# Nanobody variants against a fimbrial protein

The binder covers a patch of strands and connecting loops on a fimbrial protein from Enterobacterales, a surface where nonpolar side chains lie among polar and charged ones. The binder is a 120-residue nanobody, with three binding loops (CDR1 to CDR3) on a supporting framework.

Target sequence: MSKVVMKINYYNLLSLFFTVMPLCSSAATSSATKLIPITATFVAPPCNVSFSDGSNTQEVNLGDITLGEKIHAPFSLKIECKYSRGSSINAGVVTGSLSVDDKRLIQMQDEMTGNVTPVYLSLKDSQSSAIEFNTISGADTGKPFCPGDSTRTCIITPVTTVRSGAGIVAGTKLTAAIIFTINNP

Starting design: QVQLVESGGGLVQAGGSLRLSCAASGSSVSDYIMGWYRQAPGKQRELVAAIDPGGSTAYGDFVKGRFTISRGNAKNTVYLQMNSLSVEDTAVYYCAAYYYSSRRNPYEYWGQGTQVTVSS

This is the structural model for those sequences.
């Protein structure tokens, strides 16, 4: 009498316990761990600033300055953009002293001594608004000006003011230096 | 050398309009910053409007959108359209041309002026 064909119930029960449980859920999430190649390209800044002749430095001679306010000949900044991007300009003081109470006013310095003088310089933008200057520390930044997203130019008008009773000696040579920096967000 | 000649001044009633022209001769002014200035008796000369070669403009505070500067480079001429004129706009109006270069001294040229008189 040969042995029974019904030996197999033991394996079927073990299969049911181990195969039902989980494989569908866990396998779906493991695909998120695959290597994802990341590539990047370094690109030049979209916009640059220069003076009208393409130079990075220009001397603006104000001529003689007298008591009171004088509006000087305008000059132009050129912003050249390779492609459309928002940009604006900030101005900083390199030579002279930014007024503590007004970020729009620079005290020019005596070129010979380096001393601060009672001659104030401001710059007006194309909207006739006085430009705010950054401090050297960068802790207090001026409002950006000349906003746009394309190649453009911006007229700047220098204004000097000599306060009455200032005591400045006639013939004193005055200087200030301003840096214009383009902001590319 | 550049010569500048203003025209289009005169008498106009308040609320009226006037168009000033500044014809340049001697050289092209297409690379110059062109400007209109005004001076009333007893007052300092003040900027009315300026335009650079790139088409950027600047206006004096008192303009308040009433005036428009433009240039016609083909005619070597700059224009000032003046609208909504008031008595306070009465002055001699001057055309000016400025040229800056890092290689040489700047140039500055002025016209002789044109009288604008606004009556109330």
């Amino acid at each position: 009498m040969s042995k029974v064909v019904m030996k197999i119930n033991y394996y079927n029960l073990l299969s049911l316990f181990f195969t039902v449980m989980p494989l569908c859920s866990s396998a779906a999430t493991s695909s998120a761990t695959k290597l994802i190649p990341i590539t990047a390209t370094f690109v030049a800044p979209p916009c640059n600033v220069s003076f009208s002749d393409g130079s990075n430095t220009q001397e603006v001679n104000l001529g003689d300055i007298t008591l009171g306010e004088k509006i000087h000949a305008p000059f132009s900044l050129k912003i050249e953009c390779k492609y459309s991007r928002g940009s604006s300009i900030n101005a900083g003081v390199v030579t002279g002293s930014l007024s503590v109470d007004d970020k729009r006013l620079i005290q020019m310095q005596d070129e010979m001594t380096g001393n601060v003088t009672p001659v104030y310089l401001s710059l007006k933008d194309s909207q006739s608004s006085a430009i705010e200057f950054n401090t050297i520390s960068g802790a207090d930044t001026g409002k950006p000006f000349c906003p746009g997203d394309s190649t453009r130019t911006c007229i700047i008008t220098p204004v000097t003011t000599v306060r009455s009773g200032a005591g400045i000696v006639a013939g004193t040579k005055l200087t200030a230096a301003i840096i214009f920096t383009i902001n590319n967000p | 050398q550049v010569q500048l000649v203003e025209s289009g001044g005169g008498l106009v009633q308040a609320g009226g309009s006037l168009r000033l022209s500044c014809a340049a001769s001697g050289s092209s002014v297409s690379d110059y910053i062109m400007g209109w200035y005004r001076q009333a008796p007893g007052k300092q000369r003040e900027l009315v409007a300026a335009i650079d070669p790139g088409g950027s403009t600047a206006y004096g505070d008192f303009v308040k959108g009433r005036f428009t500067i433009s240039r016609g480079n083909a005619k070597n001429t700059v224009y000032l359209q003046m609208n909504s004129l008031s008595v306070e706009d009465t002055a001699v109006y001057y055309c000016a041309a400025y040229y800056y270069s890092s290689r040489r001294n700047p140039y500055e040229y002025w016209g002789q002026g044109t009288q604008v008189t606004v009556s109330s």

All structures and binding changes here are computed predictions, not laboratory measurements. Numbering is sequential along each chain, not by an antibody scheme. Each mutant is made from the running best and compared with it, and substitutions are always in the binder.

## 1. p.Ile33Leu and p.Asp52Glu

Ile33 in CDR1 rests on target Pro74 and Phe75. Asp52 in CDR2 hydrogen-bonds to target Ser76 and Thr153 and lies against Ile155.

The pair seems to hurt predicted binding severely, and the starting design stays. No reliable pose emerges, so new contacts cannot be read. Shifted branching or a longer acid may spoil a close fit, but the two effects cannot be separated.

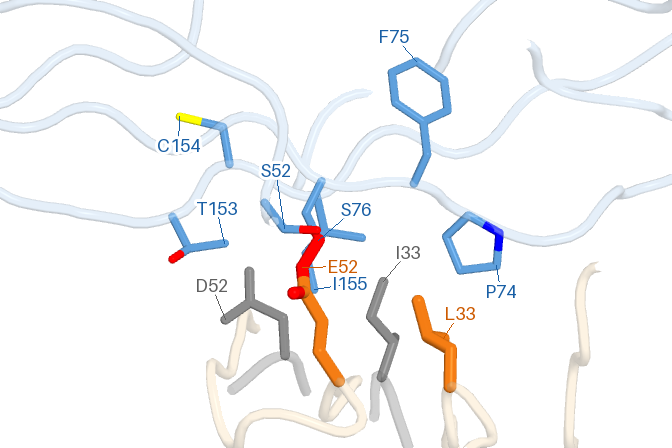
Substitutions p.Ile33Leu and p.Asp52Glu, old side chains gray and new ones orange, with target residues including Pro74, Phe75, Ser76 and Thr153 in blue. Here and below, any dashes link polar atoms that lie close in one sampled model; a bond that most other predictions lack is treated as absent in the text.

## 2. p.Ala50Glu

Ala50 in CDR2 just grazes target Ile155.

For this variant, the predicted strength of binding shrinks sharply, and it is dropped. The complex cannot be modelled with confidence. Glutamate plausibly forces a charge into a nonpolar space where it would lose its surrounding water.

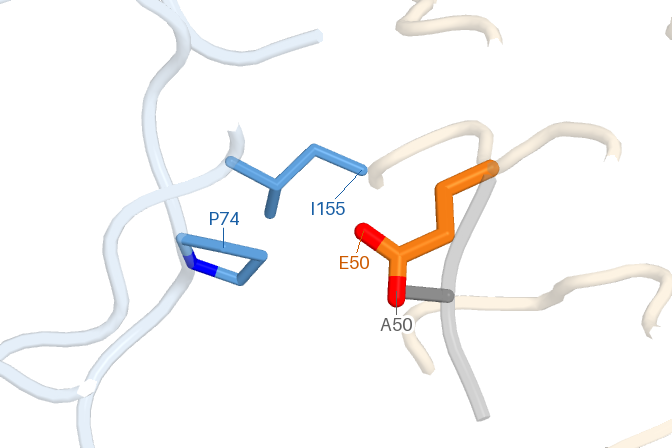
Substitution p.Ala50Glu beside target Pro74 and Ile155.

## 3. p.Ser101Ala

Ser101 in CDR3 makes only glancing contact with target Asp53.

The short version: better binding is predicted, and p.Ser101Ala joins the running best. Ala101 has no stable target contact. Elsewhere, binder Tyr59 gains a backbone-to-backbone hydrogen bond with target Ser126, and binder Asp61 now bonds to target Ser128 through its backbone instead of its side chain. The local contacts do not explain the gain, which may come from loop shape.

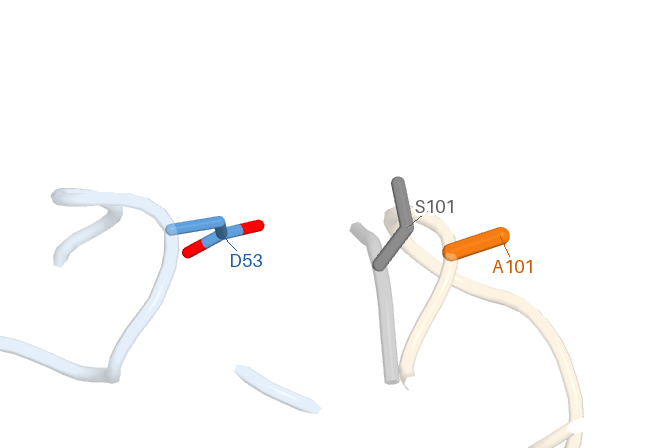
Substitution p.Ser101Ala beside target Asp53.

## 4. p.Ile33Val and p.Arg103Asn

Ile33 sits against target Pro74 and Phe75, while Arg103 in CDR3 brushes target Glu59.

Together the substitutions seem to hurt modelled binding badly, and neither is kept. Val33 reaches target Pro74 but not Phe75, Asn103 has no steady partner, and binder Asn105 stops packing against target Asn61. Shortening residue 33 may leave a nonpolar gap, though this mutant does not isolate that effect.

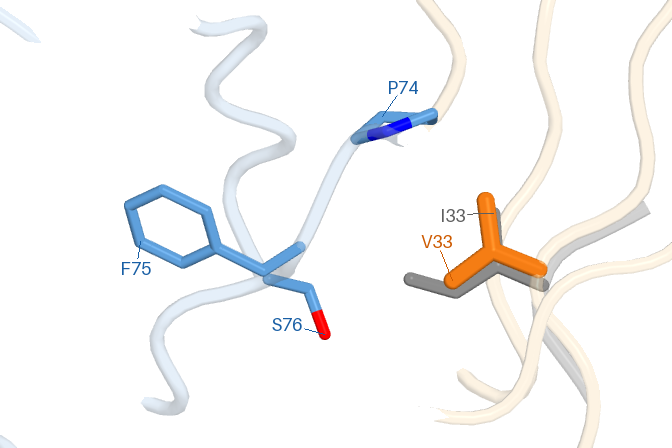
Substitution p.Ile33Val with target Pro74, Phe75 and Ser76.

## 5. p.Asn105Asp

Asn105 in CDR3 lies against target Asn61 and hydrogen-bonds to it.

The computed strength of binding shrinks, so asparagine stays. Asp105 keeps these contacts, but the backbones of binder Tyr59 and Asp61 lose their hydrogen bonds to target Ser128. The new negative charge may be unwelcome on a target strand that also carries Glu59, although the local contacts show no cause.

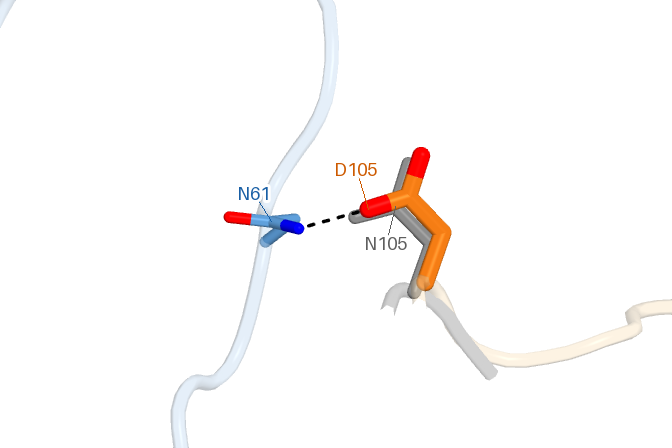
Substitution p.Asn105Asp beside target Asn61.

## 6. p.Tyr98Ile

Tyr98 in CDR3 covers target Ala73 and Pro74.

In short, the prediction is worse binding, and tyrosine stays. Ile98 touches the same residues, while binder Tyr59 loses its backbone hydrogen bond to target Ser128. A flat aromatic ring probably fits against proline better than a branched aliphatic chain does.

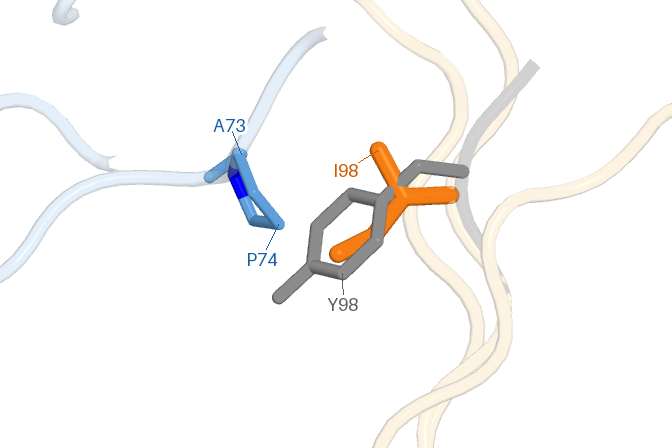
Substitution p.Tyr98Ile with target Ala73 and Pro74.

## 7. p.Ala58Leu and p.Ser102Gly

Ala58 in CDR2 contacts target Ser126 and Ile155. Ser102 in CDR3 only skims target Asp53.

The pair seems to help predicted binding, and both enter the running best. Leu58 spreads over target Lys124, Asp125, Ile155 and Ile156, while Gly102 lightly touches target Asp53 and Gln58. Binder Leu47 now meets target Ile71, and binder Ser56 shifts toward target Cys154 and Ile155, though binder Tyr59 loses its bonds to target Ser126 and Ser128. Broader packing, a more pliable CDR3 or both could be responsible.

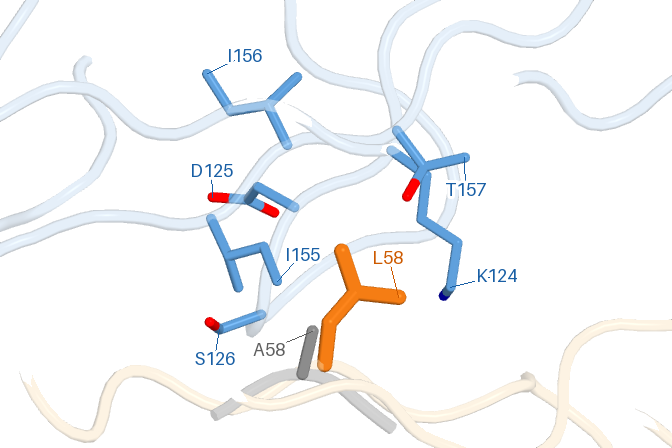
Substitution p.Ala58Leu with target Lys124 to Ser126 and Ile155 to Thr157.

## 8. p.Ala50Phe and p.Leu58Met

Ala50 scarcely reaches target Ile155, and Leu58 lies across target Lys124, Asp125, Ile155 and Ile156.

For this variant, expected binding weakens, and neither substitution is kept. Phe50 packs against target Pro74 and Ile155, and Met58 against target Lys124, Ser126, Ser128 and Thr157. Target Lys124 loses its salt bridge with binder Asp61 and its hydrogen bond with binder Tyr59. The added bulk may displace this edge of the binder, at a cost the new packing does not repay.

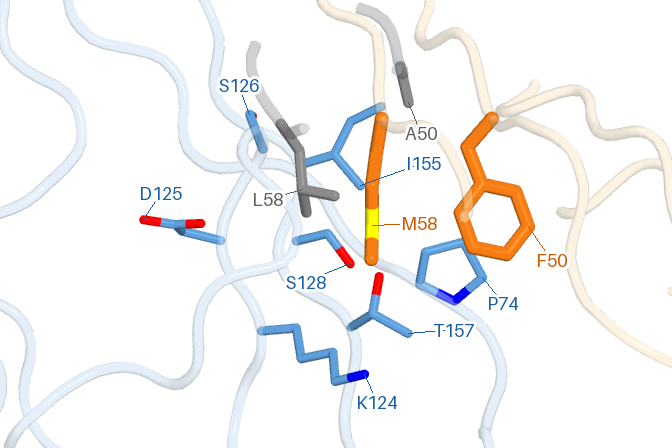
Substitutions p.Ala50Phe and p.Leu58Met among target Pro74, Lys124, Ser126 and Ile155.

## 9. p.Leu58Ala and p.Tyr98Phe

Leu58, which spans the target segments around Lys124 and Ile155, returns to alanine. Tyr98, over target Ala73 and Pro74, loses its hydroxyl.

The short version: likely no change in predicted binding, so the running best stands. Ala58 again contacts target Ser126 and Ile155, and Phe98 keeps the packing that tyrosine had. The ring appears sufficient at 98. Unless the two substitutions offset each other, leucine may not be the main source of the gain in mutant 7.

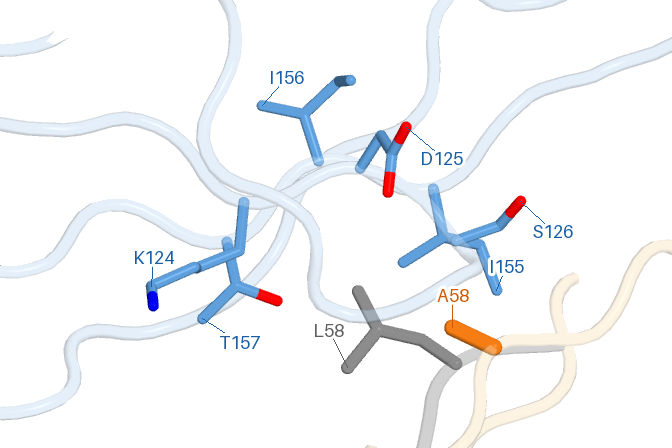
Substitution p.Leu58Ala with target Lys124 to Ser126 and Ile155 to Thr157.

## 10. p.Leu58Gly

This substitution removes the side chain that meets target Lys124, Asp125, Ile155 and Ile156.

It seems to hurt computed binding greatly, and leucine stays. Gly58 hardly reaches target Ser126 and Ile155, and binder Ser56 no longer packs against target Cys154 and Ile155. Since alanine appears tolerated, the position probably needs at least a methyl group, for packing or to steady the backbone.

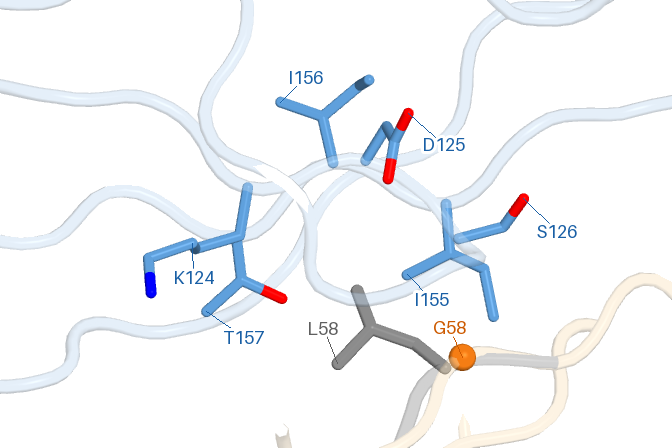
Substitution p.Leu58Gly with target Lys124 to Ser126 and Ile155 to Thr157.

## 11. p.Ile51Thr

Ile51 in CDR2 has marginal contact with target Ile155.

For this variant, the predicted strength of binding persists, and the running best is unchanged. Thr51 is just as peripheral, though binder Leu58 loses contact with target Ile156. The side chain at 51 probably contributes little to the interface.

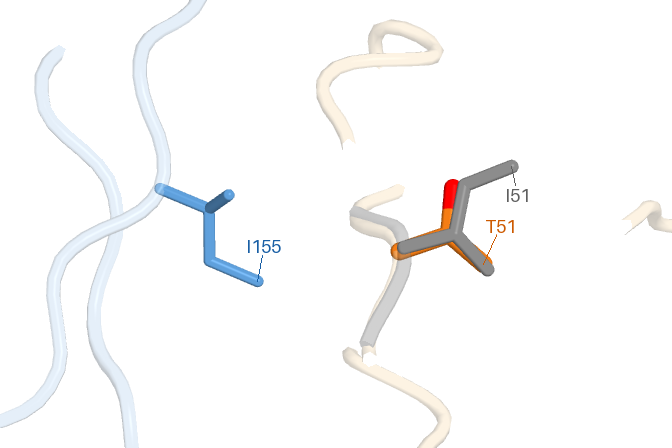
Substitution p.Ile51Thr beside target Ile155.

## 12. p.Tyr98Phe and p.Arg103Ser

Tyr98 rests on target Ala73 and Pro74. In the running best, Arg103 hydrogen-bonds through its backbone to target Gln58.

In brief, no real change in binding is predicted, and neither is carried forward. Phe98 again preserves the packing, and Ser103 pairs backbone to backbone with target Glu59. Binder Asn105 gains a bond to the backbone of target Asn61, while binder Arg104 stops packing against target Glu59. Both the tyrosine hydroxyl and the arginine side chain look dispensable.

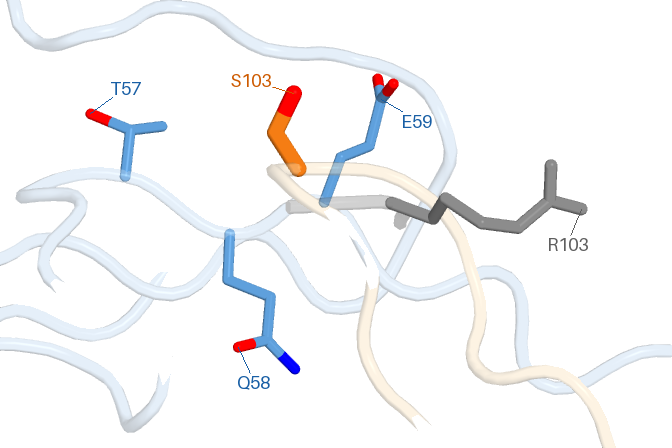
Substitution p.Arg103Ser with target Thr57, Gln58 and Glu59, the old binder laid onto the new pose.

## 13. p.Arg103Tyr

An aromatic residue replaces Arg103, whose backbone bonds to target Gln58.

The substitution seems not to matter for modelled binding and is not kept. Tyr103 only brushes target Asp53, Gln58 and Glu59. Binder Gly102, Arg104 and Asn105 gain hydrogen bonds to target Asp53, Gln58 and Asn61 respectively, but Arg104 loses its salt bridge with target Glu59. Gains and losses may roughly cancel.

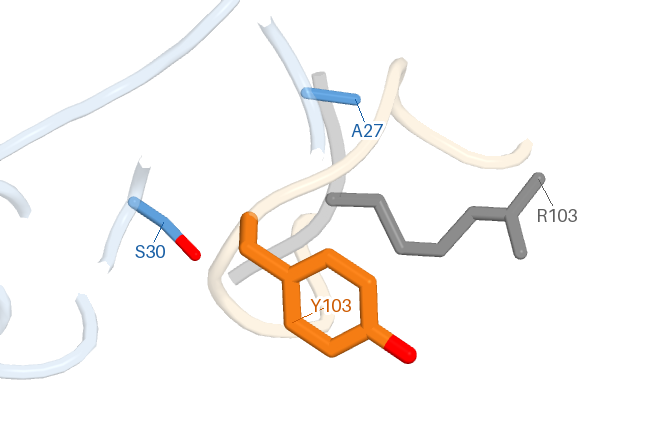
Substitution p.Arg103Tyr with target Ala27 and Ser30, the old binder laid onto the new pose.

## 14. p.Ile33Leu

Ile33, against target Pro74 and Phe75, now changes alone.

Predicted binding strength shrinks steeply, and isoleucine stays. Leu33 still touches both residues, but CDR2 rearranges: binder Asp52 loses its packing against target Ser76, and binder Ser56 loses contact with target Cys154 and its bond to Ile155. Leucine matches isoleucine in size, so the position of the branch probably determines how the neighbouring loop seats. This substitution could account for much of the loss in mutant 1.

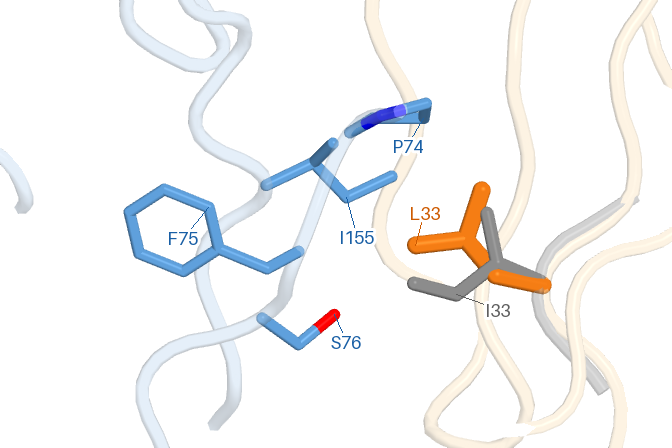
Substitution p.Ile33Leu with target Pro74, Phe75, Ser76 and Ile155.

## 15. p.Tyr100Pro

Tyr100 in CDR3 lies against target Pro74 and Phe75 and hydrogen-bonds to the Pro74 backbone.

The short version: far worse binding is expected, and tyrosine stays. Pro100 merely grazes target Ser52, and the binder backbone loses bonds to target Gln58, Lys124 and Ser126. Proline removes the aromatic ring and hydroxyl and restricts the loop, any of which could contribute.

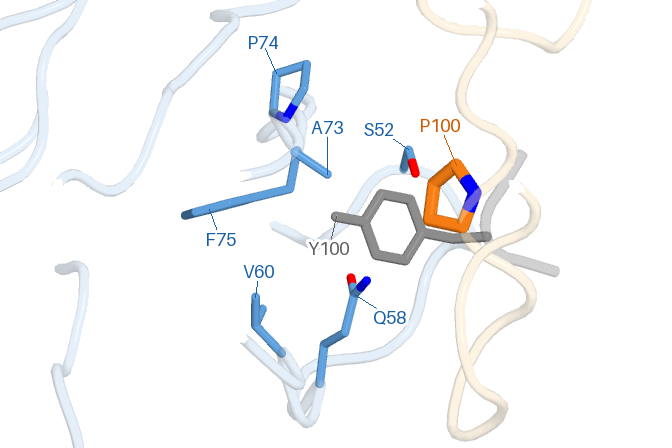
Substitution p.Tyr100Pro among target Ser52, Gln58, Pro74 and Phe75.

## 16. p.Gly54Leu and p.Arg104His

Gly54 in CDR2 is just within reach of target Thr153. Arg104 in CDR3 packs against target Glu59 and Asn61, with a salt bridge to the former and a backbone hydrogen bond to the latter.

The pair seems to make little difference to predicted binding, and the running best stands. Leu54 settles against target Thr153, while His104 keeps only the packing with target Glu59. Either the salt bridge is worth little or the new leucine contact compensates.

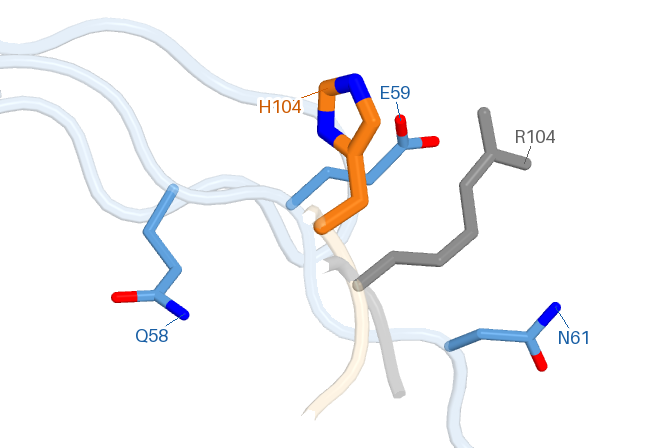
Substitution p.Arg104His with target Gln58, Glu59 and Asn61.

## 17. p.Tyr98Glu

An acid replaces the ring that covers target Ala73 and Pro74.

For this variant, computed binding strength falls heavily, and it is dropped. There is no dependable pose to inspect. A carboxylate likely suits this nonpolar patch poorly, which fits phenylalanine being tolerated and isoleucine costing less than glutamate.

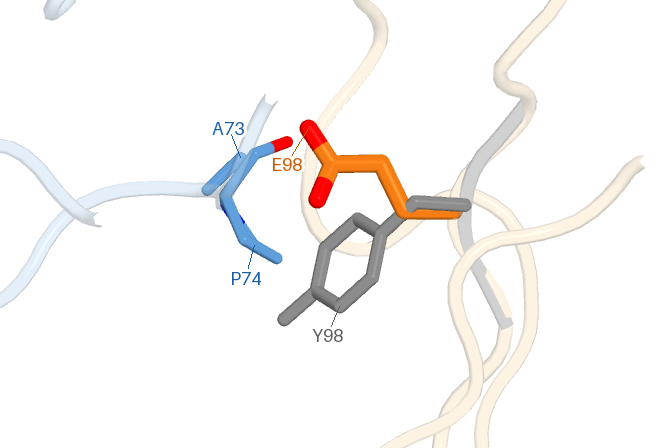
Substitution p.Tyr98Glu with target Ala73 and Pro74, the variant laid onto the earlier design's pose.

## 18. p.Arg103Gly

Arg103, bonded through its backbone to target Gln58, loses its whole side chain.

In short, the prediction is better binding, and p.Arg103Gly joins the running best. The Gly103 backbone hydrogen-bonds to target Asp53, Gln58 and Glu59. Binder Gly102, Arg104 and Asn105 gain the same bonds as in mutant 13, so those alone seem insufficient. Glycine's flexibility may let residue 103 itself fit the target strand more closely than arginine, serine, tyrosine or asparagine allows.

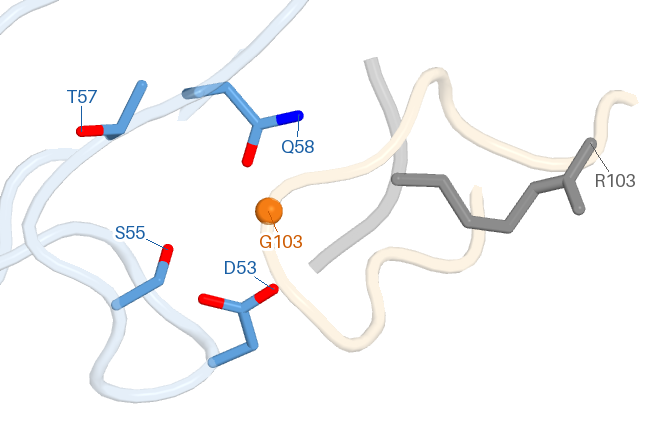
Substitution p.Arg103Gly with target Asp53, Ser55, Thr57 and Gln58, the old binder laid onto the new pose.

## The overall best design

Mutant 18 is the overall best. It carries p.Ala58Leu, p.Ser101Ala, p.Ser102Gly and p.Arg103Gly, has a confidently modelled interface, and is predicted to bind far better than the starting design.

Final sequence: QVQLVESGGGLVQAGGSLRLSCAASGSSVSDYIMGWYRQAPGKQRELVAAIDPGGSTLYGDFVKGRFTISRGNAKNTVYLQMNSLSVEDTAVYYCAAYYYAGGRNPYEYWGQGTQVTVSS

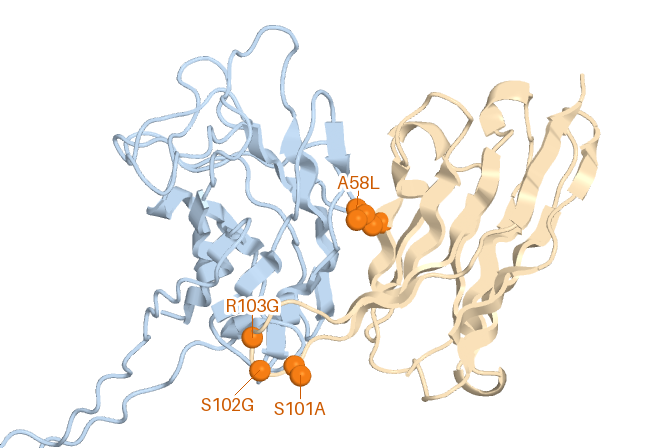
The whole final complex, target pale blue and binder pale orange, with side chains that differ from the start as orange spheres.

## What this target wants from a binder

The predictions favor closely fitted nonpolar cover for target Ala73, Pro74 and Phe75. In the binder this means isoleucine at 33, an aromatic ring at 98, and tyrosine at 100, which also hydrogen-bonds to the target backbone.

Around target Thr153 to Thr157, the favored design uses binder Asp52 and Ser56 for hydrogen bonds, though neither is varied alone. It has a small residue at 50 and leucine at 58, where alanine also appears acceptable. Nearby, binder Tyr59 and Asp61 hold target Lys124.

Along target Asp53 and Gln58 to Asn61, the predictions favor small CDR3 residues, with alanine at 101 and glycines at 102 and 103, and hydrogen bonding there runs mostly through the binder backbone. Neutral asparagine is preferred to aspartate at 105, while binder positions 51, 54 and 104 tolerate the substitutions tried.

The predictions argue against glutamate at binder 50 or 98, isoleucine at 98, glycine at 58, proline at 100, and phenylalanine at 50 combined with methionine at 58. At 33, even the seemingly conservative swap to leucine carries a large predicted cost.